Editing an antibody Fv against a putative helix-turn-helix protein

The target is a putative DNA-binding, helix-turn-helix domain-containing protein from a viral metagenome.

Here is the target sequence: MESKRNNLEINADILRVAQGGALKTHIVYGANLNFEVVKGYLERLIGSGLLRHDPPRYYATEKGVMYLTRFNSLVRCM

Here is the starting Fv, its heavy chain (HC) and light chain (LC) each numbered sequentially: VH: QVQLQESGAEVMKPGASVKISCKATGYIFKLSGMEWVKQRPGHGLEWIGEIEPYDNEGYYNEKFKGKATFTADTSSNTAYMQLSSLTSEDSAVYYCARGDAVLAYWGQGTTLTVSS VL: DIELTQSPATLSVTPGDSVSLSCRASQSVESFLHWYQQKSHESPRLLIKYATTLESGIPSRFSGSGSGTDFTLSINSVETEDFGMYFCQQRFRTPYTFGGGTKLEIK

Structure prediction before any mutation:
Amino acid sequence: MESKRNNLEINADILRVAQGGALKTHIVYGANLNFEVVKGYLERLIGSGLLRHDPPRYYATEKGVMYLTRFNSLVRCM
Amino acid sequence: QVQLQESGAEVMKPGASVKISCKATGYIFKLSGMEWVKQRPGHGLEWIGEIEPYDNEGYYNEKFKGKATFTADTSSNTAYMQLSSLTSEDSAVYYCARGDAVLAYWGQGTTLTVSS
Amino acid sequence: DIELTQSPATLSVTPGDSVSLSCRASQSVESFLHWYQQKSHESPRLLIKYATTLESGIPSRFSGSGSGTDFTLSINSVETEDFGMYFCQQRFRTPYTFGGGTKLEIK
Repeated sequence: MESKRNNLEINADILRVAQGGALKTHIVYGANLNFEVVKGYLERLIGSGLLRHDPPRYYATEKGVMYLTRFNSLVRCM
Repeated sequence: QVQLQESGAEVMKPGASVKISCKATGYIFKLSGMEWVKQRPGHGLEWIGEIEPYDNEGYYNEKFKGKATFTADTSSNTAYMQLSSLTSEDSAVYYCARGDAVLAYWGQGTTLTVSS
Repeated sequence: DIELTQSPATLSVTPGDSVSLSCRASQSVESFLHWYQQKSHESPRLLIKYATTLESGIPSRFSGSGSGTDFTLSINSVETEDFGMYFCQQRFRTPYTFGGGTKLEIK
């Protein structure tokens, strides 16, 4: 049975790729997205303070790294 | 194996323009950026900027806006930097480097000499 | 622009000595500080990424420490092949500036 990632998983995948600083292209391919869909996630993550944009690159913020840590802990408990 | 091969040394007169090329092999060209770095003796290393190949958009250090222009040709896997209105201060070694999160892959450098 | 000040400008040592090179940022760059080695007539070579992570293929005598504004590159037991220039670069915020460099030379 195929399963699709939920938004929490997609957020985590983006933040994982962006921890070291990532071009949009790195995020699209590294988080298994497409260029159409990625724009909405980037905007929401920036708006939530989890990601910052210093063109041309995106960086996970300290808050974003905390999200990722807590997401990983939650997954381990499931 | 990743390789970045830059064009050969150039000797130019003040006021001219020059175009330095950086041919990429060993990876998918459009999946990484290309950054350009200037090195003058006594002035160290300066980041000129980066081109993002997917949308062909250039991002420049403010110091080099109007001096440097980036382009990329995905059909030949080659990035270009044009330097305009050359002066003796443009005499330097110019490197391309693959724009990953850090700069692990560098071209061999192109020496530009601007002399009157 | 974020300025990076490297010290000392020149470090003269005998092979076998252990040394530390300093890089200080004018404002926090978090962990986005990278170290390069450059020998005469060569391109820079990445040594340490994200302040502390050794790049693949780099000898373990190299290590990095620090975060925020103060960073150190350490070489435990310098070898003759280690002499050359060392640069730090911040990639926290554009423009991605470099330090002025430290020359490691034989005493």

All the structures and binding effects that follow come from computation, not from measurement.

We begin with HC L31M + HC Y59K, and the design is predicted to bind far more weakly than the start, which remains our baseline. HC Leu31, in CDR-H1, rests against target Tyr29 and makes a backbone hydrogen bond to target His26. HC Tyr59, in CDR-H2, lies on target Pro55 and Pro56. With methionine and lysine in their places, the Fv cannot be placed reliably on the target, so we have no new contacts to read.

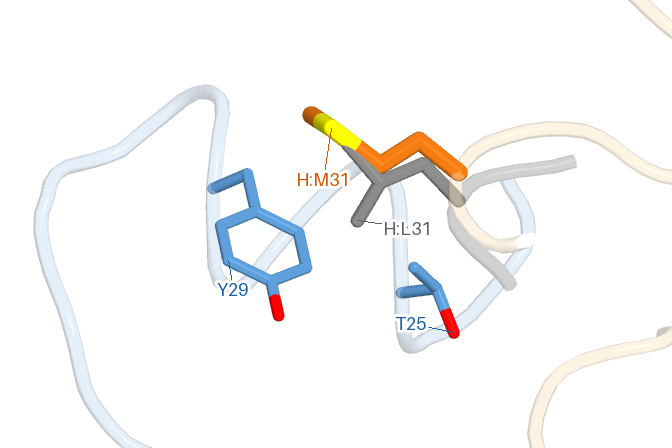
HC L31M is shown near target Thr25 and Tyr29, with the old side chain in gray, the new one in orange and target residues in blue. Here and below, any dashes link polar atoms that lie close in one sampled model; the discussion ignores those that don't recur across predictions.

Next comes HC Y59N alone, which also comes out far behind in the prediction. Again, no trustworthy binding arrangement emerges. Aromatic rings stack well against proline, and a small, polar asparagine offers little of that surface, so we can infer that the ring lying on target Pro55 and Pro56 helps seat the antibody.

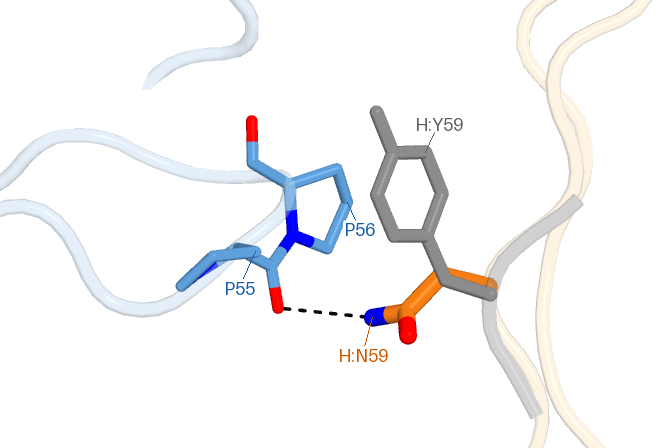
HC Y59N is shown with target Pro55 and Pro56.

Moving to CDR-L2, LC Y50Q leaves predicted binding about the same. LC Tyr50 covers target Gly20 and hydrogen-bonds to its backbone, whereas glutamine only grazes target Gln19 and Gly20. Gains elsewhere may compensate: HC Glu52 finds a hydrogen bond to target Thr25, and HC Ala101 settles against Gly20. The baseline keeps its tyrosine.

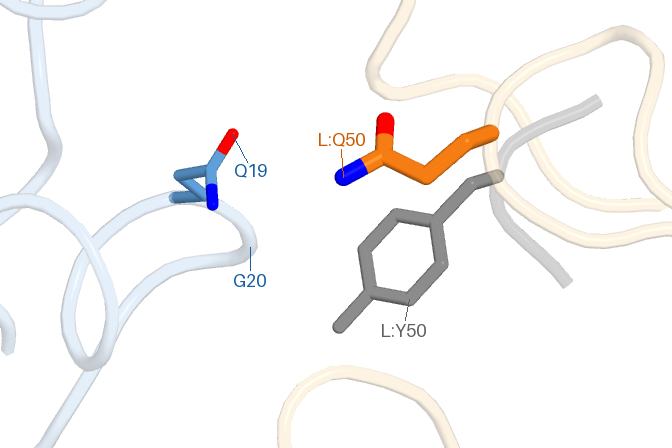
LC Y50Q is shown with target Gln19 and Gly20.

In CDR-H3, HC G99D + HC A101K is predicted to improve binding, and the pair enters the baseline. HC Gly99 offers only a backbone hydrogen bond to target Arg57. Aspartate forms a salt bridge with that arginine, joining HC Glu35 and HC Glu50 around its positive charge, and also meets target Leu23 and makes a backbone hydrogen bond to target His26. Where HC Ala101 hardly reaches the target, lysine stretches along its Gly20, Gly21, Ala22 and His26 and hydrogen-bonds to the backbone of its Val17. A few hydrogen bonds disappear elsewhere. Both edits look useful, but we cannot divide the credit.

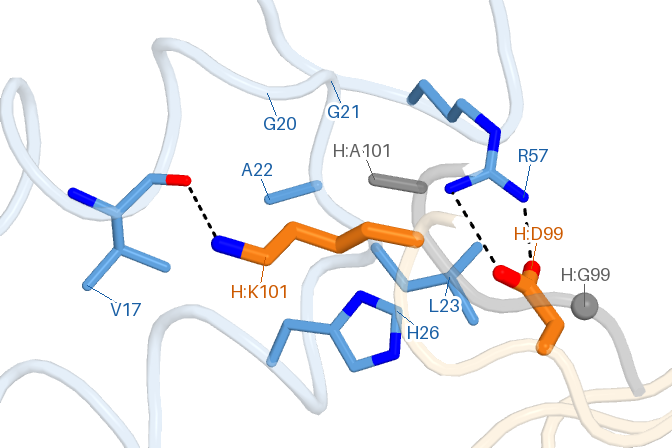
HC G99D + HC A101K is shown with target Val17, Gly20 through Leu23, His26 and Arg57.

With LC F92S, in CDR-L3, the design is predicted to bind more tightly, and we carry the serine forward. Phenylalanine leans on target Arg52, while serine hydrogen-bonds to it through both side chain and backbone, keeping the backbone bond to target Tyr59. LC Glu30 also gains a salt bridge to Arg52, and LC Thr94 recovers a hydrogen bond to target Asp54. Removing the bulky ring probably lets the arginine reach polar partners.

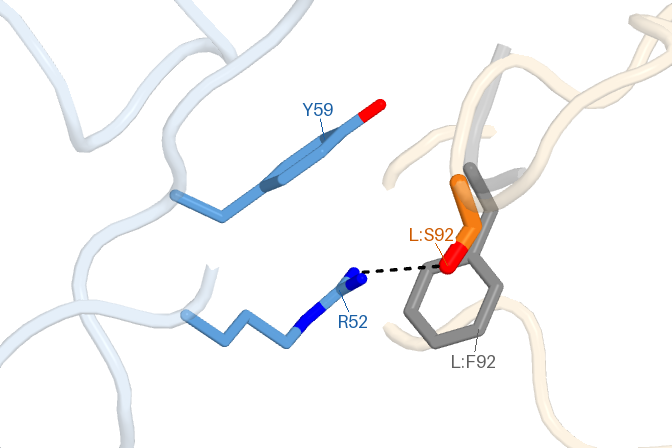
LC F92S is shown with target Arg52 and Tyr59.

The pair LC Y50E + LC T94I is predicted to impair binding, so we keep neither. LC Glu50 still touches target Gly20 but lacks tyrosine's hydrogen bond to its backbone. In CDR-L3, isoleucine gives up threonine's hydrogen bonds to target Asp54 and merely brushes target Pro55 and Pro56. LC Ser92 also loses its backbone bond to target Arg52. The earlier tolerance of glutamine at LC position 50 casts suspicion on the isoleucine, though glutamate's charge could carry its own cost.

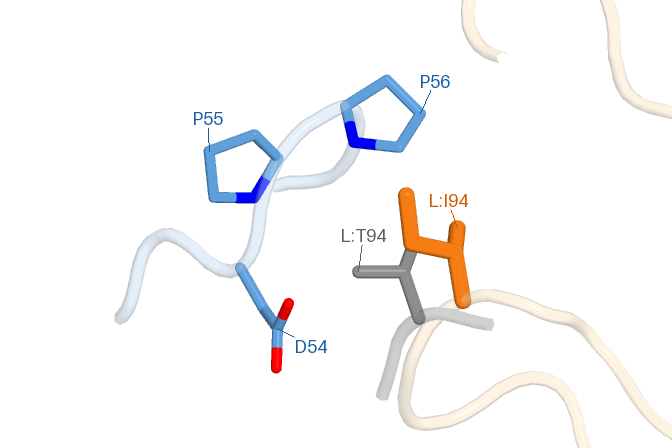
LC T94I is shown with target Asp54, Pro55 and Pro56.

Now HC K101A + LC S92F restores two starting residues, and it comes out behind in the prediction. Alanine cannot reach the backbone of target Val17, and phenylalanine trades serine's side-chain hydrogen bond to target Arg52 for packing. HC Glu35 and HC Glu50 also lose their salt bridges to target Arg57. HC Asp99 is still present, so it apparently cannot deliver the whole gain by itself. Lysine and serine stay.

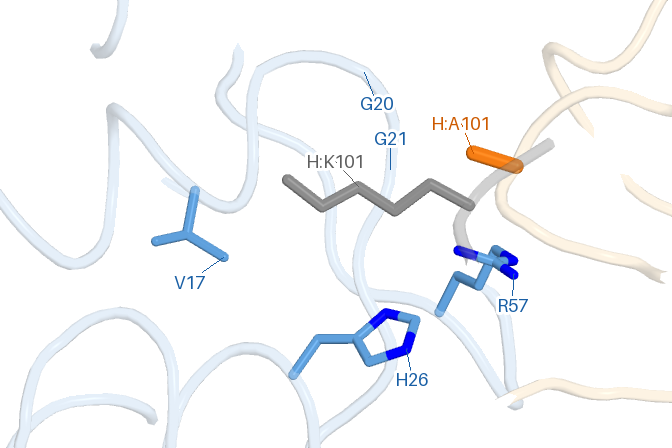
HC K101A is shown with target Val17, Gly20, Gly21, His26 and Arg57.

The next round, LC T94S, comes out ahead in the prediction and gives us a new baseline. Serine, a threonine without the methyl group, keeps the backbone hydrogen bond to target Asp54 but drops the side-chain one. Meanwhile HC Glu50 gains contact with target Leu23, and HC Tyr59 slips off target Pro55. These contacts do not clearly explain the gain, although a smaller, unbranched residue may let the loop settle more easily.

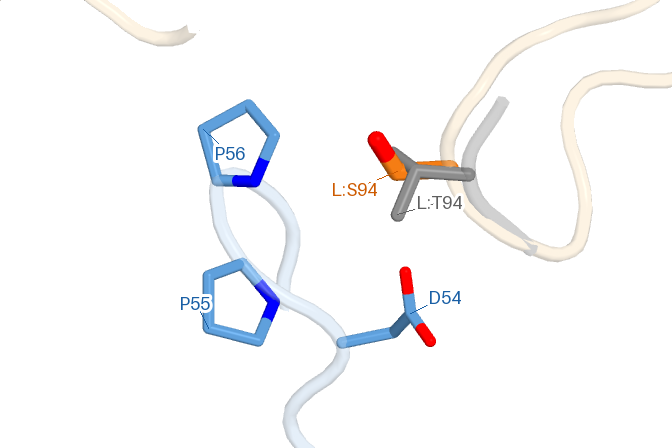
LC T94S is shown with target Asp54, Pro55 and Pro56.

Back in CDR-H2, HC E52L is predicted to impair binding and is set aside. HC Glu52 lies against target Leu23 while hydrogen-bonding to the backbone and side chain of target Thr25. Leucine keeps the Leu23 contact and adds one with target Pro56, but its side chain cannot accept hydrogen bonds. HC Asp99 also loses its hold on target Leu23 and His26. Extra hydrophobic contact seems a poor exchange for the polar link to Thr25.

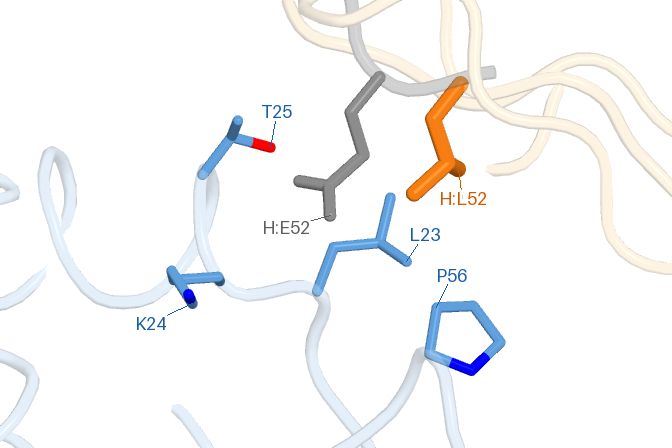
HC E52L is shown with target Leu23, Lys24, Thr25 and Pro56.

The design carrying HC D99H is predicted to bind much more weakly. Histidine still touches target Leu23, and it lies against target Arg57 and hydrogen-bonds to it. What goes is aspartate's salt bridge, along with the backbone bond to target His26. A larger, mostly neutral ring probably matches the arginine less well and may disturb its neighbors, since HC Glu52 and HC Lys101 lose contacts too. We keep the aspartate.

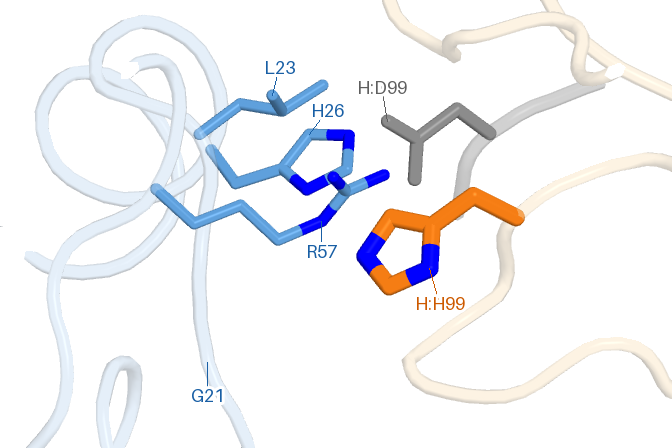
HC D99H is shown with target Gly21, Leu23, His26 and Arg57.

Then HC E35S + HC Y54L comes out far behind the baseline in the prediction. In CDR-H1, HC Glu35 forms a salt bridge with target Arg57, while the short serine makes no lasting contact. In CDR-H2, leucine preserves tyrosine's contact with target Phe35 and extends to target Thr25 and Tyr29. The missing salt bridge is the likelier cause, but this round does not separate the edits.

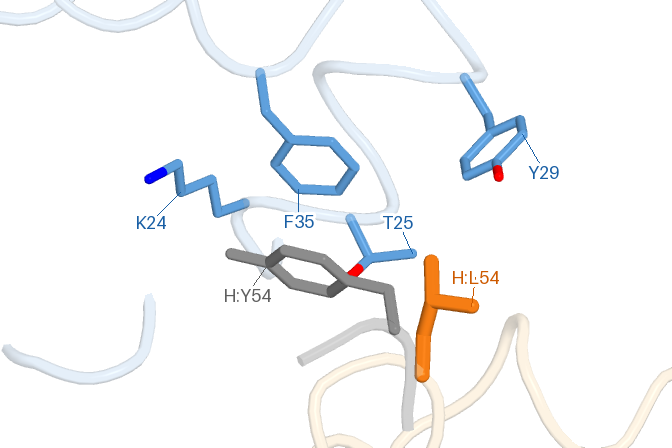
HC Y54L is shown with target Lys24, Thr25, Tyr29 and Phe35.

Replacing two aromatic residues, HC Y59M + LC F32L is predicted to impair binding severely. Methionine touches target Pro56, as the tyrosine does, and Pro55 as well. In CDR-L1, leucine meets the same target residues as phenylalanine, Gly20 and Tyr59. The direct contacts therefore explain little. Flat rings may fit these surfaces better, and CDR-H3 loosens too, with HC Asp99 leaving target Leu23 and HC Lys101 leaving target Gly20 and Ala22.

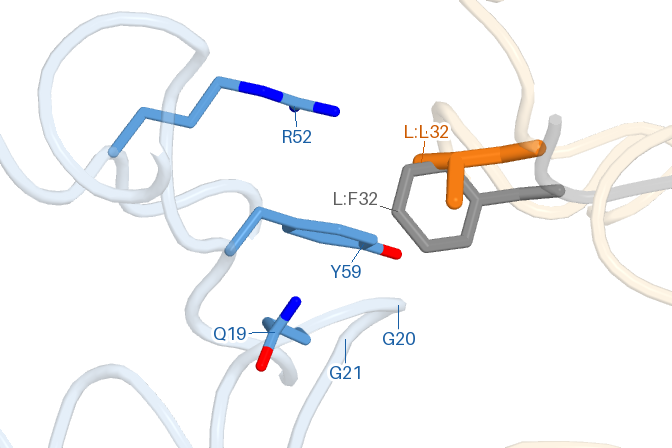
LC F32L is shown with target Gln19, Gly20, Gly21, Arg52 and Tyr59.

With LC Y96F, in CDR-L3, the Fv is predicted to bind far more weakly. In the baseline, LC Tyr96 both rests against target Arg57 and hydrogen-bonds to it. Phenylalanine retains the packing but has no hydroxyl for the bond, and HC Lys101 also draws away from target Gly20 and Gly21. This suggests that the arginine needs a polar partner here.

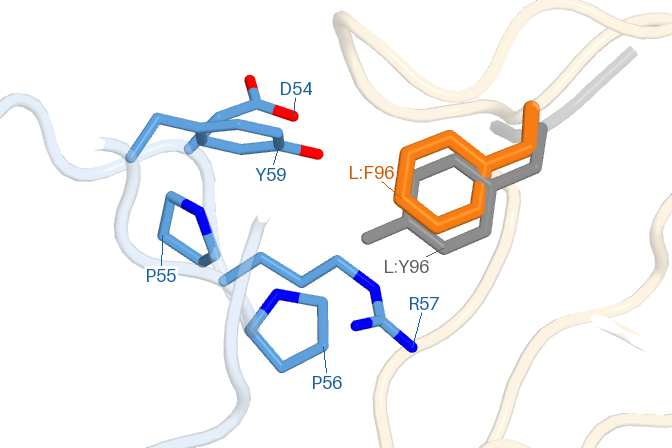
LC Y96F is shown with target Asp54, Pro55, Pro56, Arg57 and Tyr59.

At the same position, LC Y96N comes out about level in the prediction, and tyrosine stays in the baseline. Asparagine gives up the packing against target Arg57 but keeps a hydrogen bond to it. Compare that with phenylalanine: a ring without the bond does badly, while the bond without a ring holds its own. The hydrogen bond appears to be what matters most.

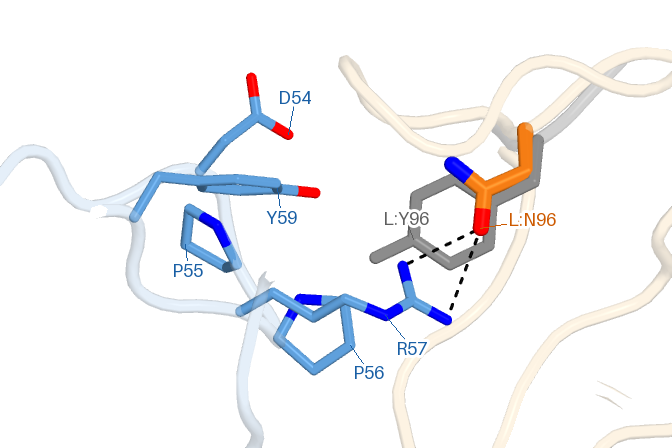
LC Y96N is shown with target Asp54, Pro55, Pro56, Arg57 and Tyr59.

The combination HC Y54L + LC R91Q is predicted to bind about as tightly as the baseline and is not adopted. Leucine keeps contact with target Phe35 and adds target Thr25, Val28 and Tyr29, while nearby HC Asp55 gains a salt bridge to target Lys24. In CDR-L3, glutamine removes a positive charge from beside target Arg57 and preserves the backbone bond to target Tyr59. That sounds favorable, but contacts lost by HC Glu50, HC Lys101 and LC Arg93 may offset it, or the edits may cancel each other.

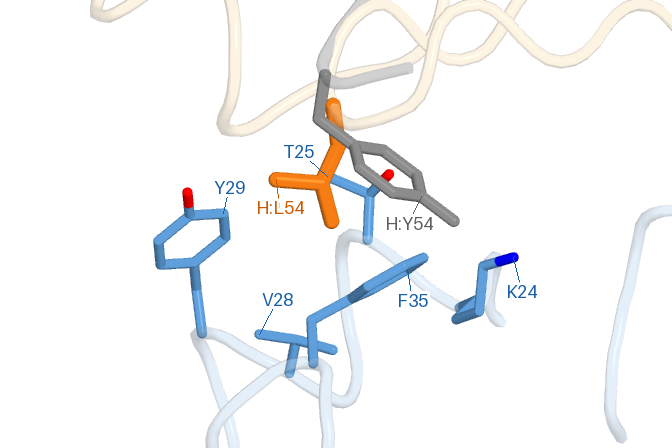
HC Y54L is shown with target Lys24, Thr25, Val28, Tyr29 and Phe35.

In the first CDR of each chain, HC G33M + LC E30Q is predicted to impair binding greatly. HC Gly33 only skims target Leu23 and His26, whereas methionine presses on Leu23. HC Leu31 then loses target Tyr29, and HC Glu50 loses target Leu23 and Pro56, which hints at crowding. Glutamine reduces the salt bridge between LC Glu30 and target Arg52 to a hydrogen bond. Added bulk, lost charge or both could be responsible.

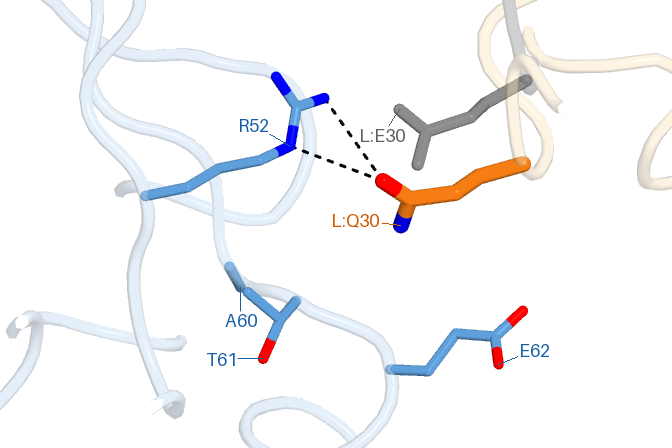
LC E30Q is shown with target Arg52, Ala60, Thr61 and Glu62.

With HC E52T, the design is predicted to bind more weakly than the baseline. Threonine maintains the contact with target Leu23 but loses glutamate's hydrogen bonds to target Thr25, and a new backbone bond from HC Leu31 to Thr25 apparently does not make up for them. Taken with the leucine result, this suggests that the position needs both reach and a hydrogen-bond acceptor.

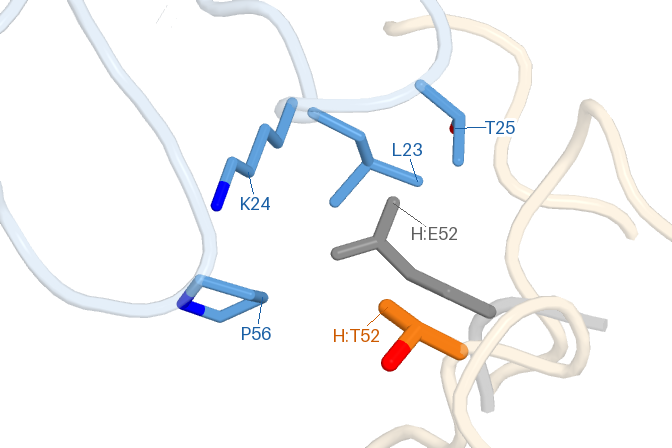
HC E52T is shown with target Leu23, Lys24, Thr25 and Pro56.

Returning to CDR-H3, HC D100S + HC K101T comes out far behind in the prediction. HC Asp100 makes only glancing contact with target His26, and serine actually adds a backbone hydrogen bond to target Arg57. Threonine, however, scarcely reaches target Val17 and Gly20, giving up lysine's hydrogen bond and its long stretch of packing. Losing the lysine is the more plausible cause, though the aspartate's charge may count too.

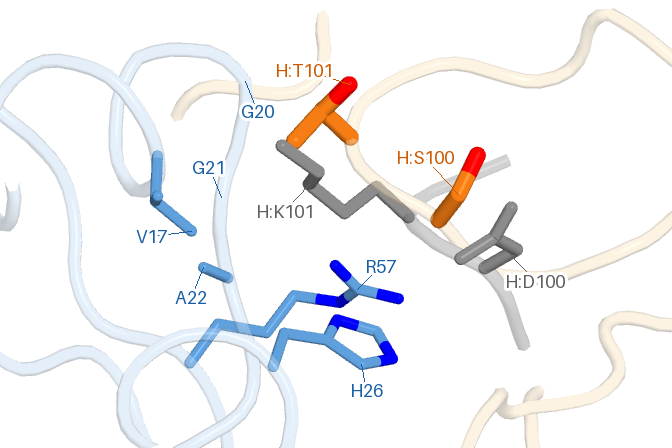
HC D100S + HC K101T is shown with target Val17, Gly20, Gly21, Ala22, His26 and Arg57.

Our best design, then, carries HC G99D + HC A101K + LC F92S + LC T94S. It is predicted to bind far more tightly than the start, and its interface is modelled with confidence.

Here is its sequence: VH: QVQLQESGAEVMKPGASVKISCKATGYIFKLSGMEWVKQRPGHGLEWIGEIEPYDNEGYYNEKFKGKATFTADTSSNTAYMQLSSLTSEDSAVYYCARDDKVLAYWGQGTTLTVSS VL: DIELTQSPATLSVTPGDSVSLSCRASQSVESFLHWYQQKSHESPRLLIKYATTLESGIPSRFSGSGSGTDFTLSINSVETEDFGMYFCQQRSRSPYTFGGGTKLEIK

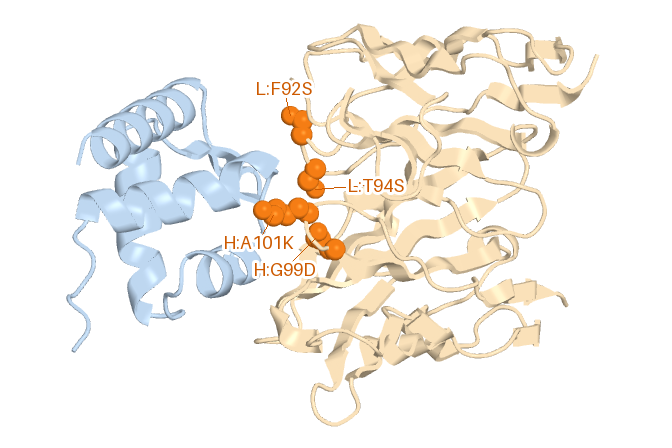
The whole final complex is shown with the target in pale blue, the binder in pale orange and the side chains that differ from the start as orange spheres.

So what does this target want from a binder? The predictions favor acidic and polar partners for its arginines. Target Arg57 takes salt bridges from HC Glu35, HC Glu50 and HC Asp99, and a hydrogen bond from tyrosine or asparagine at LC position 96. Target Arg52 pairs with LC Glu30 and the small, polar LC Ser92, and serine is also preferred at LC position 94, beside target Asp54. Long polar side chains are favored for reaching the target's backbone, as HC Lys101 does at Val17 and HC Glu52 at Thr25, and the ring of HC Tyr59 suits target Pro56.

There appears to be some latitude at LC position 50 and, when changed together, at HC position 54 and LC position 91. The predictions argue against histidine at HC position 99, leucine or threonine at HC position 52, asparagine at HC position 59 and phenylalanine at LC position 96. With less certainty, because those edits come in pairs, they also favor keeping HC Gly33 small, HC Glu35 and LC Glu30 acidic, LC Phe32 aromatic and HC Lys101 long.